# Reshaping a minibinder against a Pseudomonas antitoxin domain

An arginine stands out at this binding site, carrying a positive charge on a helix otherwise rich in leucine, valine and alanine. It belongs to the target, an antitoxin Xre-like helix-turn-helix domain-containing protein from Pseudomonas aeruginosa.

Target sequence: MSALIKERPSADAVLAKAVLAAREQLGLTQLELAGIVGVDRSAISRWKTQGLRVDSKTGELALLLVRVYRALYALFGGPDQCLDRRQQLHFVG

Starting minibinder, 90 residues: SERDRRQIRFLFNLVKILYPIVRLIYKIQGDKEGLEKLDKKFEKIQKEVESGEVSPDKIVEFLKELLDLADVNVSPEDREKFAKLLKKNQ

Here is the predicted structure of the unmutated complex.
Amino acid sequence: MSALIKERPSADAVLAKAVLAAREQLGLTQLELAGIVGVDRSAISRWKTQGLRVDSKTGELALLLVRVYRALYALFGGPDQCLDRRQQLHFVG
Amino acid sequence: SERDRRQIRFLFNLVKILYPIVRLIYKIQGDKEGLEKLDKKFEKIQKEVESGEVSPDKIVEFLKELLDLADVNVSPEDREKFAKLLKKNQ
């Protein structure tokens, strides 16, 4: 089939990478991240390979954390990295 | 449950980070009505957190409101002024 079409990362994979980047930048432990999104720490380790479902309660909370990070970054870190997010974040886009 | 209480605490910490930001946005814009409504809602949720009478979902809804206000109401000019007030003058 279309082996020549470049595969885009899924929204689930993008969210997983985004929330893990937000954790790093906000200085949160895995325990704190787990508490925010309502999962066990072991679930977080699986996000890198399995993604994080965008249409789940956990995904909604992860996205909120990403939005918190972006709001803080816009105010304290400079104006631009969030605006070019598909190329500037730790996403494969 | 204990998991819910932990989640409530962590989610409310995020609210406590964003709340003063949105307050400053309203103050810079001169929106006294918005500021008053924001303060009343924060005080109510804070009391509910302290008494253990709040769900995580209620805190999430307030967090969404704060983020929507921050996203919509932060101009580039306001953003620069705001960063100076919060980051460099503490």

Every verdict on binding here comes from computed assessments of predicted structures, with nothing measured.

That arginine, target R67, forms salt bridges with binder D68 and D71 in helix 3. The binder's helix 1 lies across the target's I36, L65 and L72, while helix 4 meets target L75 and F76. A script makes each mutant from the running best, initially the starting design. Below, residues belong to the binder unless marked as the target's.

## V60W/K64R/L86M

What do larger side chains in helix 3 and a methionine in helix 4 do?

Result: Predicted binding is weaker. W60 keeps valine's contact with target L64 and also reaches target I36 and L61, but R64 loses lysine's salt bridge to target E60. M86 still meets target F76. Helix 1 gives up packing against target L65 and L72, which may outweigh the gains.

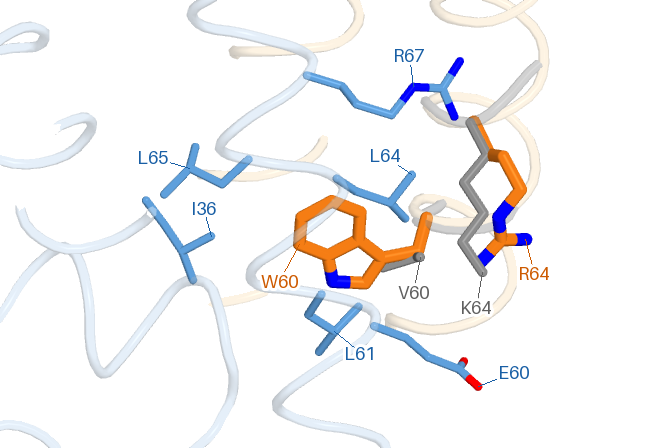
V60W and K64R near target I36, E60, L61 and L64, with old side chains gray, new ones orange and target residues blue. The close-ups each come from a single predicted structure, whose polar contacts are dashed; the text goes by what most predictions agree on, which may be fewer bonds.

## L11V/F82Y

How does a shorter side chain in helix 1 combine with an added hydroxyl in helix 4?

Result: The mutant ranks lower. Position 11 only grazes target I36 either way, and Y82 rests on target L75 as phenylalanine does. L86 gains target L75 while V60 loses target L64, a trade that offers no clear explanation.

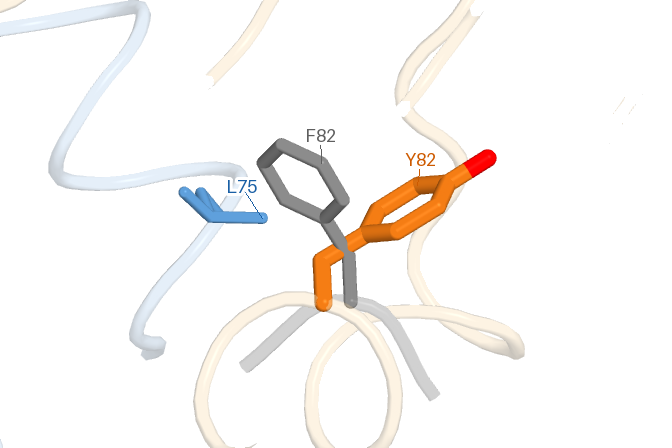
F82Y beside target L75.

## R3Y

What happens when tyrosine replaces an arginine early in helix 1?

Result: Predicted affinity is essentially unchanged, and the change is not kept. The salt bridge to target D40 gives way to glancing contact with target V39 and D40, suggesting that this charge pair contributes little.

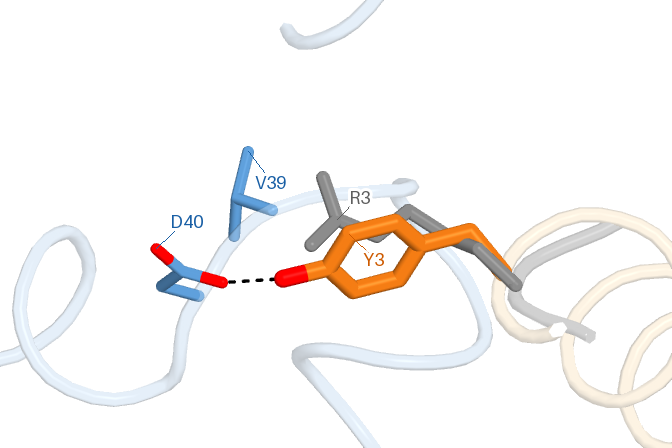
R3Y near target V39 and D40.

## Q7F/D68Q

What follows from adding a ring to helix 1 and removing a charge from helix 3?

Result: Predicted binding is far weaker, and the binder cannot be placed reliably. In the running best, Q7 hydrogen-bonds to the backbone of target I36 and D68 pairs with target R67. Phenylalanine's side chain cannot make that hydrogen bond, nor glutamine that salt bridge, so either change could be responsible.

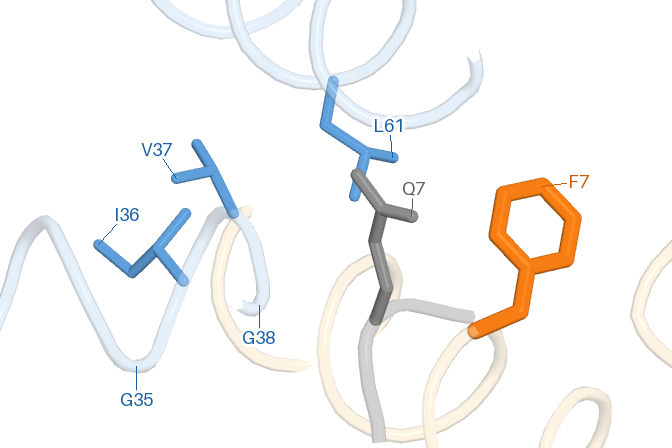
Q7F near target G35, I36, V37 and G38.

## V60A/F82W

How does the design respond to less bulk in helix 3 and more in helix 4?

Result: The modelled interface improves, making this the running best. Where valine packs against target L64, A60 only brushes target L61 and L64. W82 stays on target L75, which L86 now reaches too. The broader ring may cover that leucine better, although neither change is tested alone.

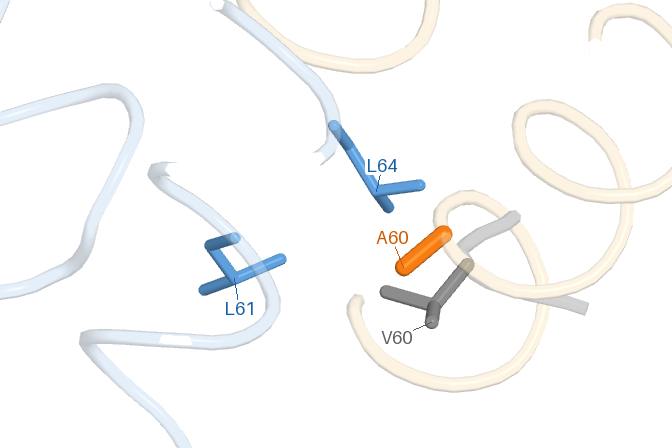
V60A beside target L61 and L64.

## A60E/L67S

What if two nonpolar positions in helix 3 become polar?

Result: The mutant ranks far lower, with no dependable binding pose. A60 has little contact to lose, but L67 lies against target L64, R67 and V68. Serine probably leaves that largely greasy patch uncovered, while glutamate may bring an unwelcome charge near target leucines.

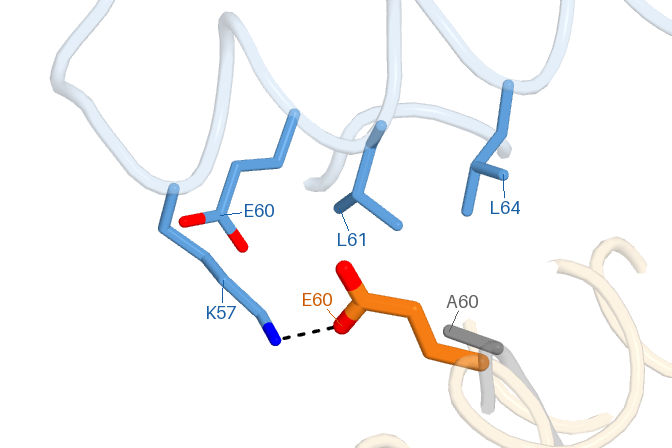
A60E among target K57, E60, L61 and L64.

## N13F/A60F/D68K

What do two new phenylalanines and a charge reversal bring?

Result: Predicted affinity is much lower, and no trustworthy complex emerges. Beforehand, N13 in helix 1 touches target F91, A60 skims target L61 and L64, and D68 pairs with target R67. Lysine could repel that arginine, and the rings could crowd the interface; the effects cannot be separated.

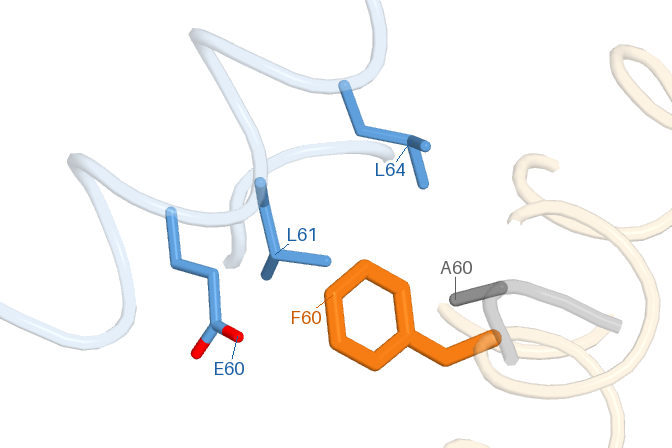
A60F near target E60, L61 and L64.

## K64A

What does trimming a helix 3 lysine to alanine do?

Result: The modelled interface deteriorates sharply. In the running best, K64 packs against target L64 while sitting close to the like charge of target R67. Alanine scarcely reaches either. Lysine's long hydrocarbon stem seems to be worth more than any relief from repulsion.

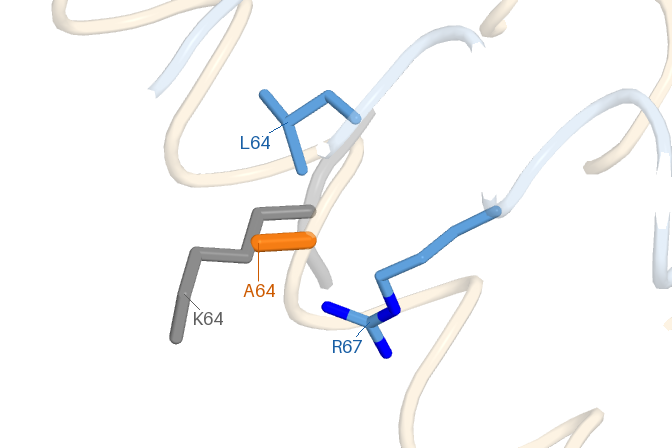
K64A beside target L64 and R67.

## W82I

How does a branched aliphatic side chain compare with tryptophan in helix 4?

Result: It underperforms by a wide margin in silico. I82 still contacts target L75, but helix 1 shifts: R3 loses its salt bridge to target D40, and L14 trades target L65 for V68. Tryptophan's size may help seat the whole binder.

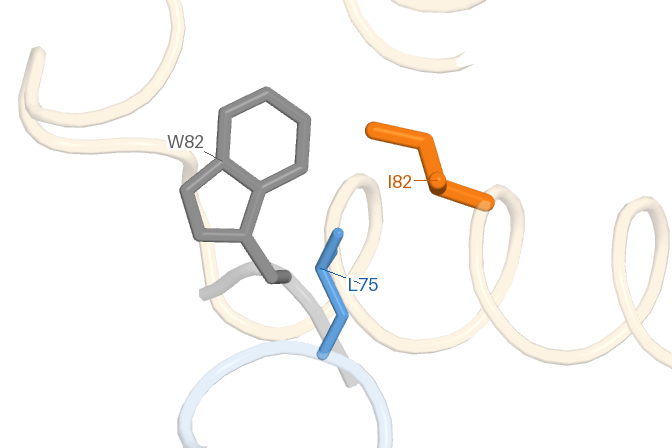
W82I against target L75.

## R9V/I25L/L86A

What comes of two changes in helix 1 and an alanine in helix 4?

Result: Predicted binding is much weaker. Positions 9 and 25 make no consistent target contact before or after. Position 86 switches from target L75 to F76, and both F10 and N13 lose target F91. Reduced bulk at 86 is a plausible cause, though the other changes could act through the binder's fold.

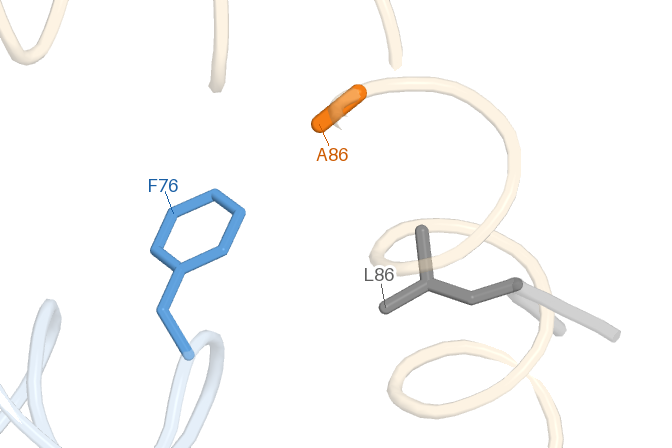
L86A beside target F76.

## R3I/L14Q/D68Q

How does the binder fare with two charges removed and a leucine made polar?

Result: It ranks far lower, and its placement becomes uncertain. The changes remove the charges that pair with target D40 and R67, along with the helix 1 leucine that meets target L65 and F91. Since R3Y makes little difference, L14Q and D68Q are the likelier causes.

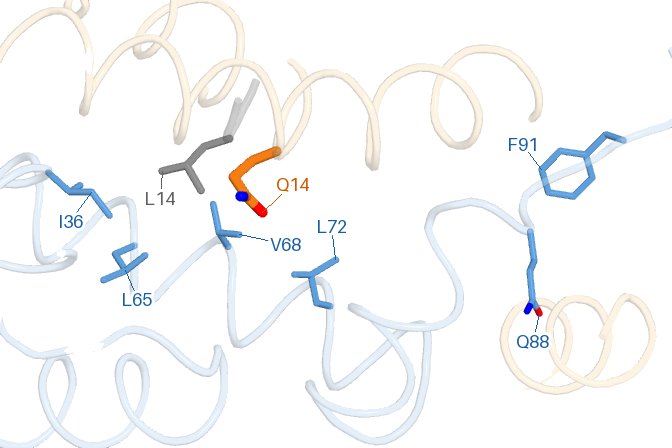
L14Q among target I36, L65, V68 and F91.

## R9W/D57W/L63V

What is the effect of two tryptophans and a shortened leucine?

Result: Predicted affinity falls steeply, leaving no reliable pose. R9 has no regular partner on the target, but in helix 3, D57 pairs with target K57 and L63 rests on target L64. Losing that charge pair or loosening that packing could contribute.

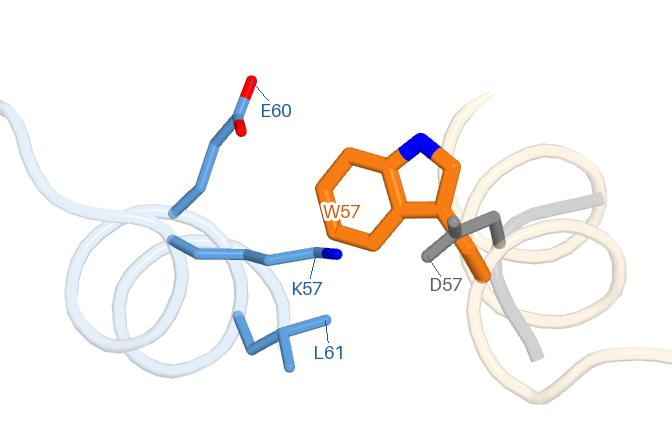
D57W near target K57, E60 and L61.

## F10L

What happens when leucine replaces a ring in helix 1?

Result: Predicted binding is stronger, and F10L joins the running best. F10 contacts target G35, I36 and F91, whereas L10 contacts target E32, G35 and I36. The smaller side chain may fit more comfortably against this target helix, where glycine leaves the backbone exposed.

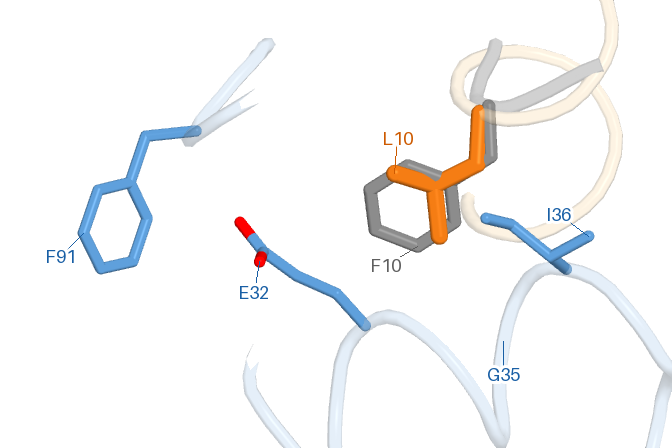
F10L with target E32, G35, I36 and F91.

## N13Y/D68Y

How do tyrosines in helices 1 and 3 affect the design?

Result: The modelled interface deteriorates greatly. N13 only skims target V92 at this stage, while Y13 packs against target H90 and F91 and hydrogen-bonds to the histidine's backbone. However, Y68 abandons target R67, and R79 loses its hydrogen bond to the backbone of target A74. Those losses appear to outweigh the new contacts.

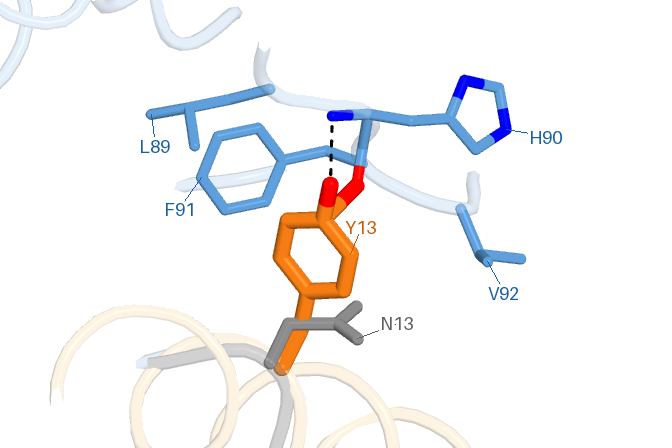
N13Y beside target L89, H90, F91 and V92.

## I25L/A70I/L86Y

What does one change in each of helices 1, 3 and 4 produce?

Result: This mutant outperforms the running best in silico and replaces it. Position 25 stays off the target, while I70 gains a faint touch on target A71. Y86 sits on target F76, where leucine meets both target L75 and F76. Packing between aromatic rings may help, but no single change can take the credit.

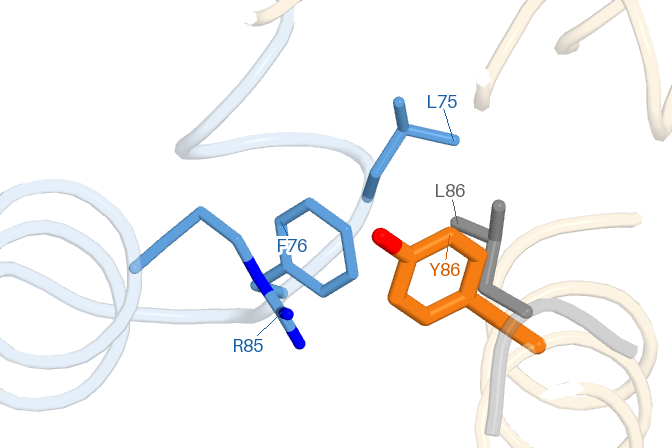
L86Y near target L75, F76 and R85.

## R6F

What if a helix 1 arginine at the rim of the interface becomes phenylalanine?

Result: The ranking holds about level, so the running best keeps R6. Arginine grazes target L31, while phenylalanine packs against target L31 and G35. The extra contact brings no evident predicted benefit.

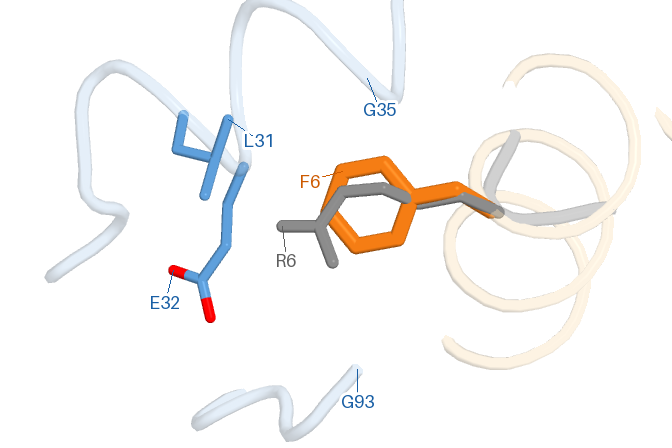
R6F near target L31, E32 and G35.

## R6H/L14Y/R79Y

How do three ring-bearing side chains behave across helices 1 and 4?

Result: Predicted affinity is far lower. H6 remains peripheral. Y14 keeps target L65 and gains V68 but loses the target's I36 and F91, while nearby I17 loses target L72. Y79 touches target A74 without arginine's hydrogen bond to its backbone. Either disturbed packing or the missing bond could explain the drop.

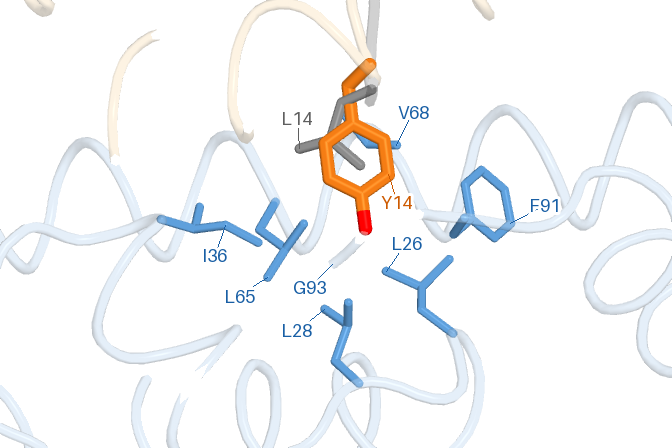
L14Y among target I36, L65, V68 and F91.

## L18W

What does enlarging a helix 1 leucine to tryptophan do?

Result: The mutant underperforms in silico. L18 contacts target V68, and W18 extends this to target A71, L72 and L75. Meanwhile, L14 loses target L65 and I17 loses target L72, suggesting that the large ring gains ground at its neighbours' expense.

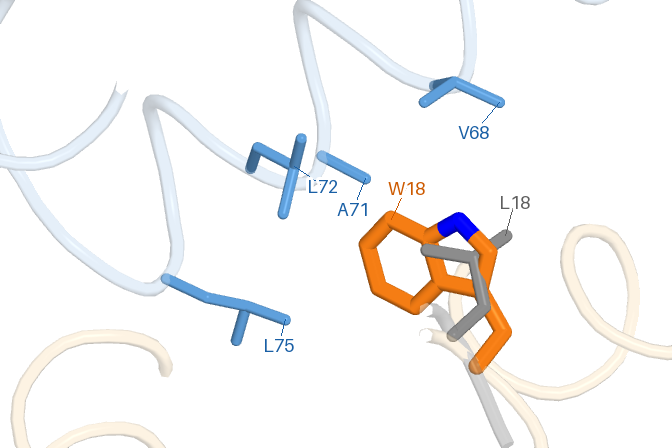
L18W against target V68, A71, L72 and L75.

## F10L/I25L/V60A/A70I/F82W/L86Y

The overall best design carries these six changes. It ranks far higher than the start, and its interface is predicted with confidence.

Final sequence: SERDRRQIRLLFNLVKILYPIVRLLYKIQGDKEGLEKLDKKFEKIQKEVESGEVSPDKIAEFLKELLDLIDVNVSPEDREKWAKLYKKNQ

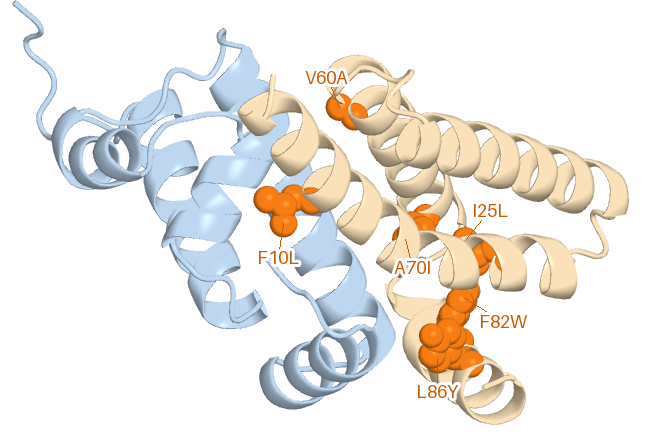
The final complex, with the target pale blue, the binder pale orange and side chains that differ from the start shown as orange spheres.

## What this target wants from a binder

The predictions favor medium-sized aliphatic side chains along helix 1. L10, L14, I17 and L18 together cover target I36, L65, V68, L72 and F91. Single changes support leucine over phenylalanine at 10 and over tryptophan at 18.

In helix 3, they favor L63, L67 and the long stem of K64 around target L64, with a small residue at 60. Acidic residues border this patch: D57 pairs with target K57, and D68 and D71 with target R67. Every mutant replacing D68 ranks far lower, though each carries other changes too.

Large rings appear most useful in helix 4, with W82 on target L75 and Y86 on target F76, beside R79's hydrogen bond to the target backbone. The evidence is firmer for W82, whose replacement by isoleucine alone greatly weakens predicted binding.

The predictions argue against polar replacements at 14 and 67, removing the acid at 68, trimming 64 or 82, and adding bulk that makes new contacts by displacing existing ones.